Biochemist: A phenylalanine sits on a helix at this site on the target, a plasmid stabilization protein from Flavobacterium. The binder is a 63-residue minibinder.

The target sequence is: MKLTVSLRAKKDIRQALKWYEDKQKGLGRRFVDTIRQEFDFIKNNPDSYQIRYKNVHTAVVSVFPYLIHYALDLNKNQITILAVIHTSLNPQKWK

The starting binder is: QISEELQELINQFNHTLKQFIKAAREVKKDPSPEAKKKFYHFGRNLEMLKKLIIEQIKKEANQ

Here is the predicted structure of the unmutated complex.
């Protein structure tokens, strides 16, 4: 299973990393490490998270209040990370 | 009358609870390190979703 990270999701991760690192030195690294661990779980368990619409799933992140939206294409053995979004700041991400 | 935001969190909680129960059954049948990791992973997800639901309820009650 191949996992790729979209440009939007890369931007999301960088913005969150900066925000957490500004809060406390080292917290940005802990956030990125947590996101990488979640990507590994998604890669190994791609069907385990709820479908929002079509082939798009939403994973909750442990410890940090973030959601990962990803597209699963089983025919191409491909996962695309679409967005990494704070749960309380952008309700449109739930639609 | 539940907000769309709260309903979505509840939906995710219910889905994750099903995955947690399934993982617990897998550990009971075969307590491998991989089965245990999945069980603990969904357990942590449930704890986060519980916090998010409580926070959302409080937020809406203050409005």
């Amino acid at each position: 299973m191949k996992l790729t990270v979209s440009l939007r999701a890369k931007k999301d991760i960088r913005q969150a990393l900066k925000w957490y690192e500004d809060k406390q030195k080292g917290l940005g690294r802990r956030f990125v490490d947590t996101i990488r661990q979640e990507f590994d779980f998604i890669k190994n368990n791609p069907d385990s998270y709820q479908i929002r619409y079509k082939n798009v799933h939403t994973a909750v992140v442990s410890v940090f209040p973030y959601l990962i939206h990803y597209a699963l294409d089983l025919n191409k053995n491909q996962i695309t990370i679409l967005a990494v979004i704070h749960t309380s700041l952008n309700p449109q991400k739930w639609k | 009358q539940i907000s769309e935001e709260l309903q979505e969190l509840i939906n995710q909680f219910n889905h994750t609870l099903k995955q947690f129960i399934k993982a617990a059954r897998e550990v009971k049948k075969d307590p491998s390190p991989e089965a245990k990791k999945k069980f603990y992973h969904f357990g942590r997800n449930l704890e986060m979703l519980k916090k998010l639901i409580i926070e959302q309820i409080k937020k809406e009650a203050n409005q």

How do they meet?

Structural biologist: Every structure and outcome here is computed, with no experiment to confirm it. The binder's second helix lies against that phenylalanine, Phe41, and the largely hydrophobic target stretch from Val60 to Pro65. Its first helix meets a more polar surface, including the target's Ser48, Gln50 and Arg52. Each candidate is made from, and compared with, the incumbent, the best binder so far.

Biochemist: What does phenylalanine 42 to valine do?

Structural biologist: It is predicted to impair binding severely. The binder's Phe42, on the second helix, rests against the target's Phe41 and Ser48. With valine, no reliable complex emerges. A short, branched side chain probably cannot fill the space the ring occupies.

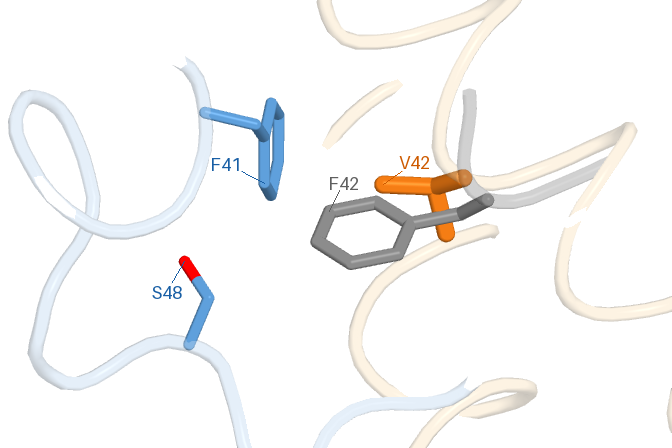
Binder phenylalanine 42 to valine beside target Phe41 and Ser48, with the old side chain gray, the new one orange and target residues blue. Only one of the repeated predictions is pictured each time, with dashes for its possible hydrogen bonds; the text goes by what most predictions agree on, which may be fewer bonds.

Biochemist: And lysine 59 to glutamate, near the end of that helix?

Structural biologist: That is predicted to be neutral, so the incumbent stays. The lysine only grazes the target's Ser88, and glutamate finds no lasting partner, so there seems little to lose.

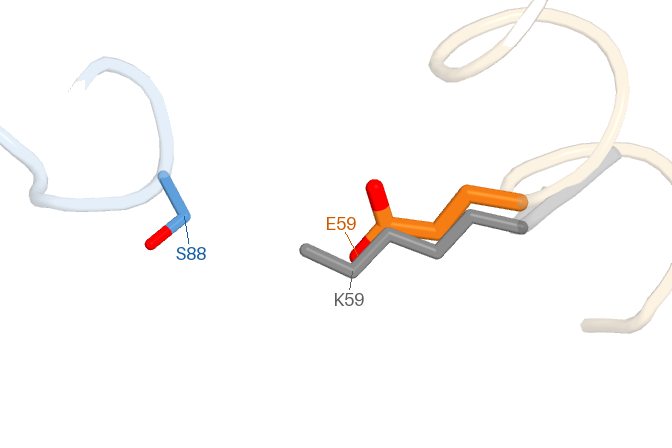
Binder lysine 59 to glutamate, near target Ser88.

Biochemist: What about methionine 48 to glutamine together with lysine 59 to arginine?

Structural biologist: The pair is a predicted gain, and both edits carry forward. The binder's Met48, on the second helix, lies against the target's Val63 and Phe64. Glutamine stays against Val63, adds Ser62, and hydrogen-bonds to the target backbone at Val61, Val63 and Phe64. The arginine still only brushes target Ser88. Elsewhere, binder Glu4 gains a hydrogen bond to target Asn90 while others disappear. An amide plausibly suits the exposed backbone, but neither edit is tested alone.

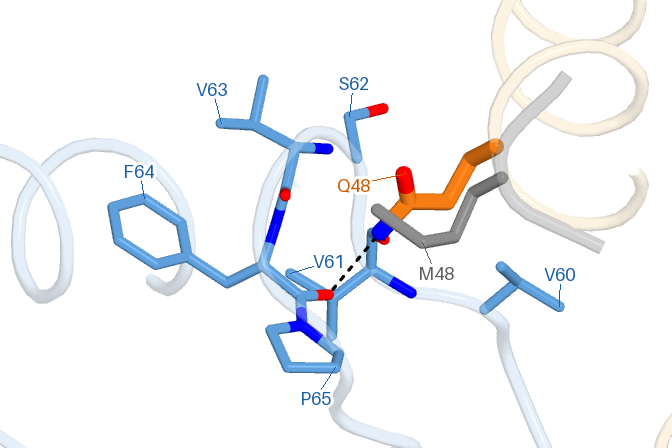
Binder methionine 48 to glutamine, along target Val60 through Pro65.

Biochemist: On the first helix, how does glutamate 8 to proline fare?

Structural biologist: It scores far below the incumbent. The binder's Glu8 forms a salt bridge with the target's Arg52 and touches its Pro91, whereas this candidate cannot be placed with confidence. Proline removes the charge and may also distort the helix.

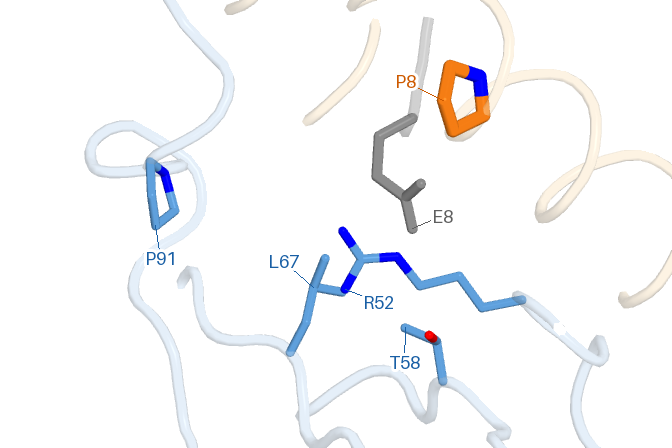
Binder glutamate 8 to proline, among target Arg52, Thr58, Leu67 and Pro91.

Biochemist: And glutamate 8 to arginine?

Structural biologist: A large predicted loss, with no dependable binding position. Arginine suits helices, so the likelier trouble is putting a positive charge where an acid pairs with the target's Arg52.

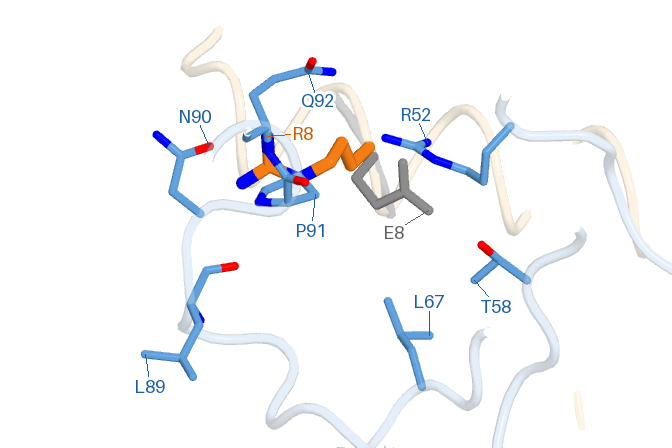
Binder glutamate 8 to arginine, overlaid on the incumbent's pose near target Arg52, Leu67 and Pro91.

Biochemist: What happens with phenylalanine 42 to proline?

Structural biologist: It is predicted to be strongly deleterious, and the complex becomes uncertain. The ring that meets the target's Phe41 is gone, and proline, lacking a backbone amide hydrogen, may disrupt the second helix as well.

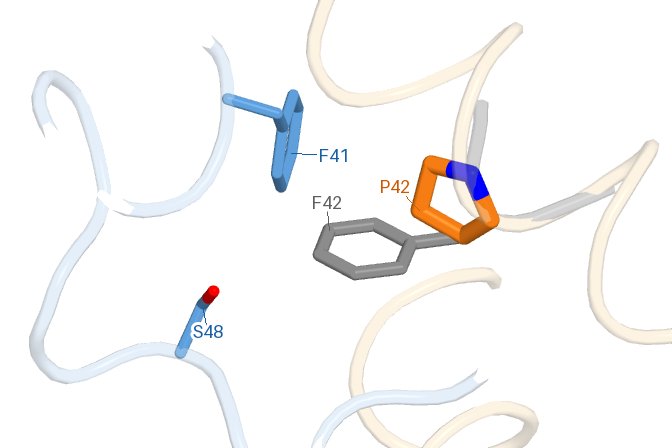
Binder phenylalanine 42 to proline, overlaid on the incumbent's pose beside target Phe41 and Ser48.

Biochemist: How about histidine 15 to leucine with histidine 41 to asparagine?

Structural biologist: That candidate comes out far behind in the prediction. The binder's His15, on the first helix, hydrogen-bonds to the backbone of target Ser48 and Gln50. Its His41, on the second, leans on target Phe41 and hydrogen-bonds to target Tyr49. No convincing arrangement survives the edits. Leucine's side chain cannot hydrogen-bond and asparagine has no ring, so either could be responsible.

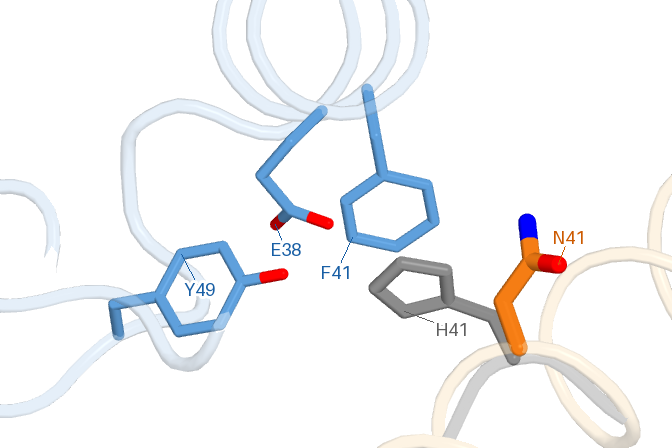
Binder histidine 41 to asparagine, overlaid on the incumbent's pose near target Glu38, Phe41 and Tyr49.

Biochemist: What of leucine 52 to phenylalanine, on the second helix?

Structural biologist: It is predicted to impair binding. Leucine sits against the target's Pro65, and phenylalanine also reaches its Phe64 and Thr87. However, the binder's Gln48 loses hydrogen bonds to the backbone of target Val61 and Phe64. The larger ring may gain its contacts by displacing a neighbour.

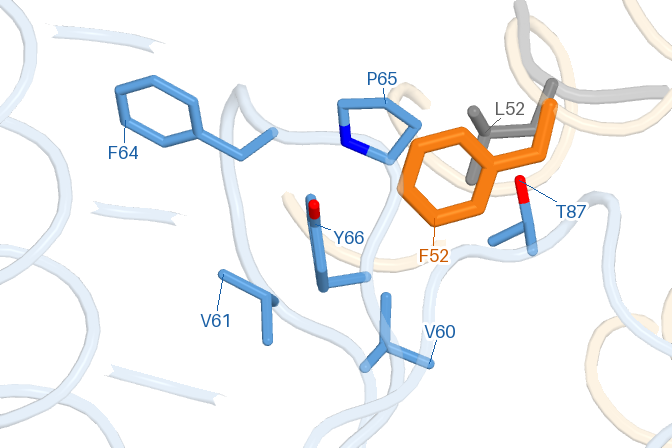
Binder leucine 52 to phenylalanine, near target Phe64, Pro65 and Thr87.

Biochemist: And glutamine 19 to lysine, on the first?

Structural biologist: The predicted loss is large. Both side chains touch the target's Ser48, so the local contact does not explain it. Contacts shift elsewhere, with some gained, while the binder's Glu4 and Gln12 lose hydrogen bonds to target Asn90 and Gln50, respectively.

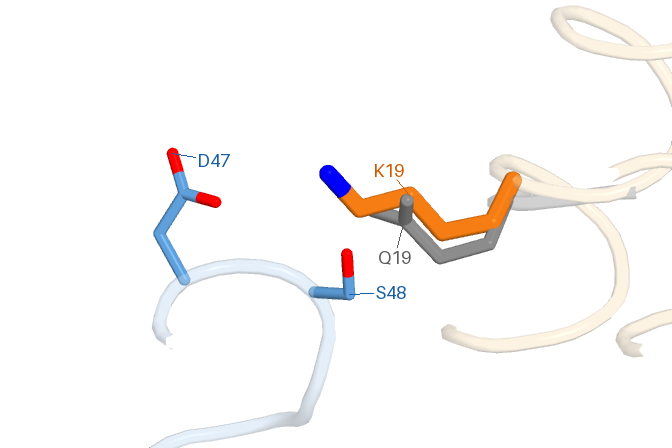
Binder glutamine 19 to lysine, beside target Asp47 and Ser48.

Biochemist: What does glutamate 5 to lysine do?

Structural biologist: It scores far below the incumbent. The binder's Glu5, early in the first helix, lies against the target's Asn90 and hydrogen-bonds to its backbone. With lysine, the binder has no clear placement. That side chain cannot accept a hydrogen bond as a carboxylate does, which may matter at this loop.

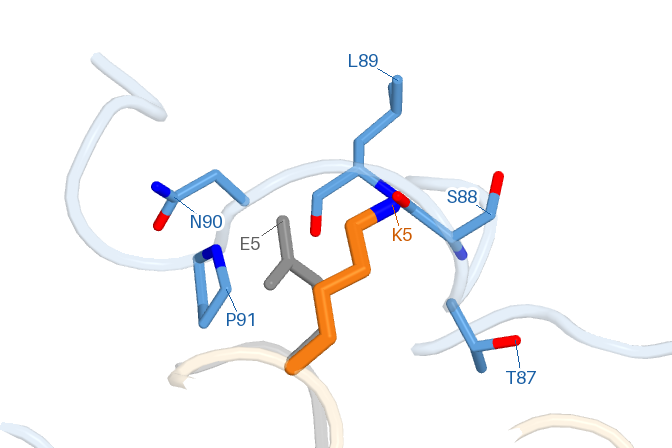
Binder glutamate 5 to lysine, overlaid on the incumbent's pose along target Thr87 through Pro91.

Biochemist: How does glutamate 8 to serine compare?

Structural biologist: It is predicted to be highly deleterious, leaving no trustworthy complex. Serine is short and uncharged. Since proline, arginine and serine all fare similarly, the missing salt bridge to the target's Arg52 is the simplest shared explanation.

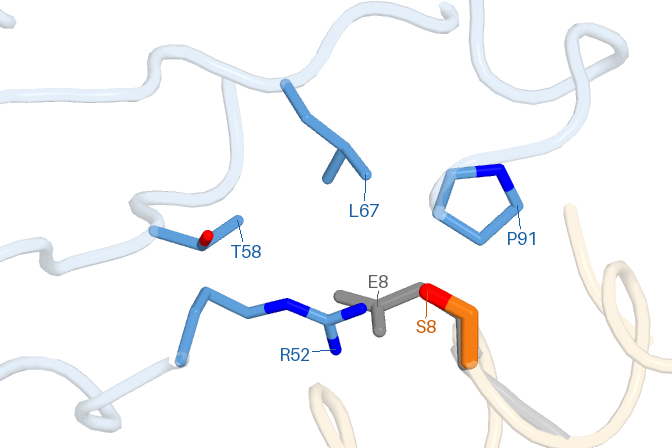
Binder glutamate 8 to serine, overlaid on the incumbent's pose near target Arg52, Thr58, Leu67 and Pro91.

Biochemist: What about glutamine 12 to aspartate plus lysine 38 to aspartate?

Structural biologist: Together they come out behind in the prediction. On the first helix, the binder's Gln12 hydrogen-bonds to the target's Gln50 and touches its Thr58 and Val60; aspartate trades these for a salt bridge with target Arg52. On the second, the binder's Lys38 lies along target Phe41, which aspartate scarcely reaches. Lost packing may outweigh the new bridge, though the edits cannot be separated.

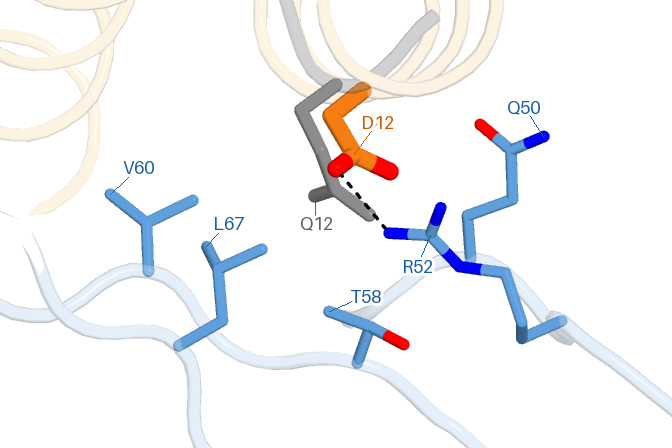
Binder glutamine 12 to aspartate, near target Gln50, Arg52, Thr58 and Val60.

Biochemist: How does phenylalanine 42 to asparagine fare?

Structural biologist: It brings a large predicted loss, and the binder's position is left in doubt. A small polar amide is presumably a poor substitute for a ring against the target's hydrophobic Phe41.

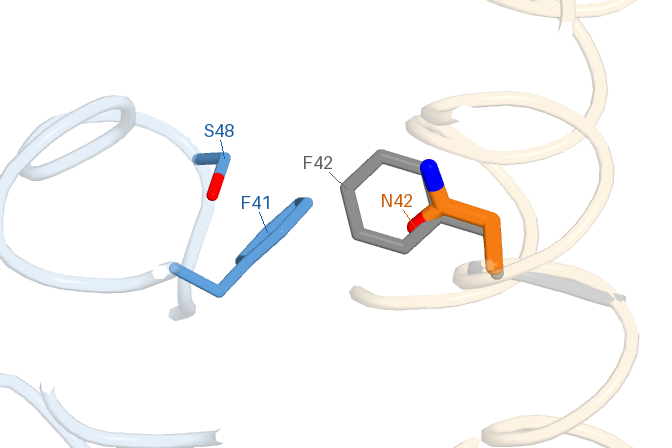
Binder phenylalanine 42 to asparagine, overlaid on the incumbent's pose beside target Phe41 and Ser48.

Biochemist: And asparagine 11 to aspartate?

Structural biologist: This is predicted to be beneficial, and it joins the incumbent. The asparagine, on the first helix, hardly meets the target's Gln50. Aspartate forms a salt bridge with target Arg52, and the binder's Glu8 now also packs against that arginine. The edit apparently adds a complementary charge, with nearly the same shape, at a position with little to give up.

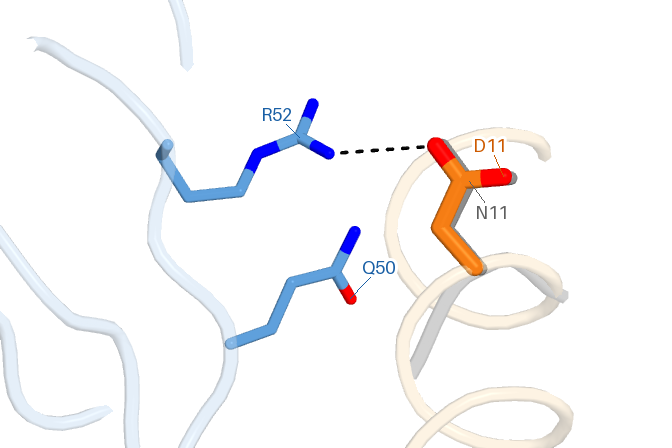
Binder asparagine 11 to aspartate, near target Gln50 and Arg52.

Biochemist: What does lysine 50 to isoleucine do?

Structural biologist: It is predicted to impair binding greatly, yielding no credible complex. The binder's Lys50, on the second helix, has no consistent target partner, so the contacts offer no explanation.

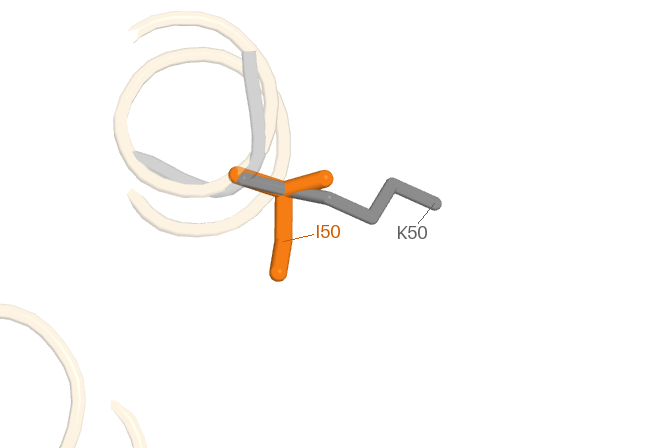
Binder lysine 50 to isoleucine, overlaid on the incumbent's pose, with no target residue close enough to draw.

Biochemist: How about glutamate 4 to lysine with leucine 52 to tyrosine?

Structural biologist: The pair scores far below the incumbent. The binder's Glu4, on the first helix, hydrogen-bonds to target Asn90 and touches Pro91; lysine keeps neither contact. Tyrosine retains leucine's contact with target Pro65, reaches Thr87 and hydrogen-bonds to the Phe64 backbone. Binder Glu5 also loses its hydrogen bond to target Asn90. Letting go of that loop may be the cost, but either edit could contribute.

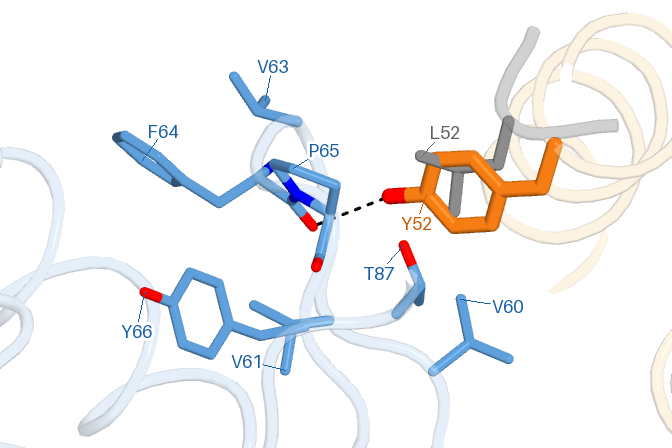
Binder leucine 52 to tyrosine, near target Phe64, Pro65 and Thr87.

Biochemist: And phenylalanine 42 to leucine?

Structural biologist: It comes out far behind in the prediction. Leucine still meets the target's Phe41 but not its Ser48, and binder Glu4 loses touch with target Asn90 and Pro91. Taken with valine, proline and asparagine, this suggests the position needs the ring's size and shape as well as hydrophobicity.

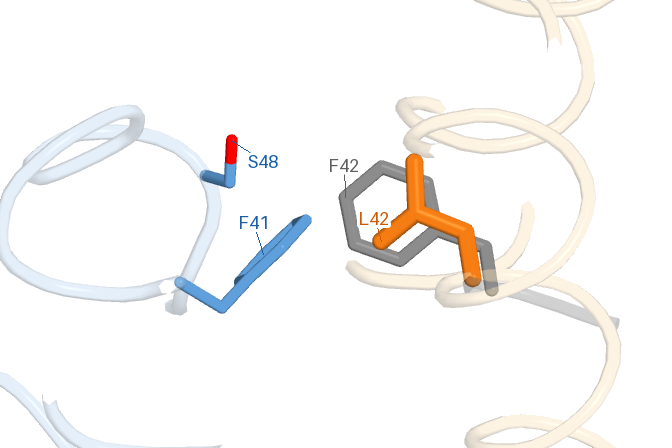
Binder phenylalanine 42 to leucine, beside target Phe41 and Ser48.

Biochemist: What happens with asparagine 14 to lysine?

Structural biologist: That candidate scores above the incumbent and replaces it. Neither side chain at this first-helix position makes a lasting target contact, so the interface does not explain the gain. Lysine generally favors helices more than asparagine does, which might help.

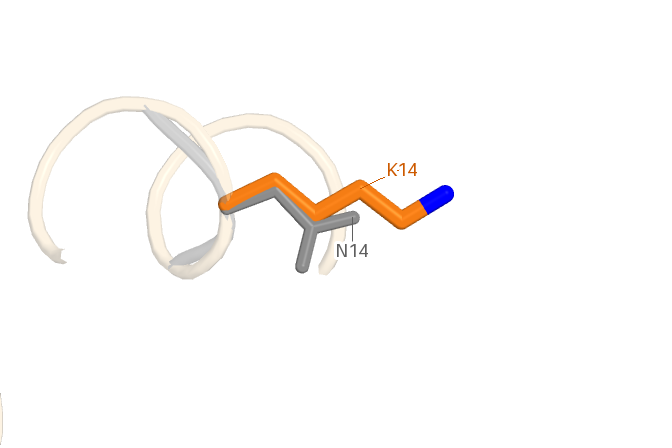
Binder asparagine 14 to lysine, with no target residue close enough to draw.

Biochemist: And asparagine 45 to lysine?

Structural biologist: It is predicted to be severely deleterious. The binder's Asn45, on the second helix, rests on the target's Val60, and with lysine no reliable arrangement appears. A long, charged side chain probably fits poorly against that hydrophobic strand residue.

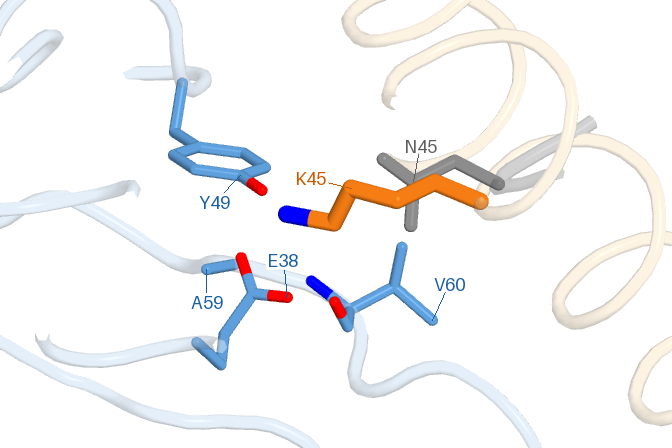
Binder asparagine 45 to lysine, overlaid on the incumbent's pose near target Glu38, Tyr49, Ala59 and Val60.

Biochemist: Which binder is best overall?

Structural biologist: The one carrying asparagine 11 to aspartate, asparagine 14 to lysine, methionine 48 to glutamine and lysine 59 to arginine. It scores far above the start, with a confidently predicted interface.

Its sequence is: QISEELQELIDQFKHTLKQFIKAAREVKKDPSPEAKKKFYHFGRNLEQLKKLIIEQIKREANQ

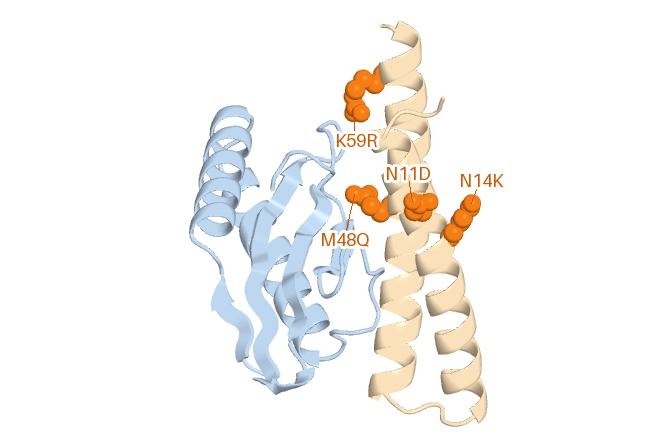
The whole final complex, with the target pale blue, the binder pale orange and side chains that differ from the start as orange spheres.

Biochemist: What does this target want from a binder?

Structural biologist: On the first helix, the predictions favor acids: binder Glu8 and Asp11 paired with target Arg52, and binder Glu4 and Glu5 against the target loop around Asn90. On the second, they favor the ring of binder Phe42 against target Phe41, a compact Asn45 on target Val60, and Leu52 on target Pro65. The hydrogen-bonding side chains of binder Gln12, His15, His41 and Gln48 also look useful, although their evidence, like that for Glu4, comes from paired edits.

The predictions disfavor positive charges at binder positions 5, 8, 19 and 45, smaller side chains at 42, aromatic rings at 52, isoleucine at 50 and proline at helical contact positions. They favor adding an acid near target Arg52 where it sacrifices little existing contact.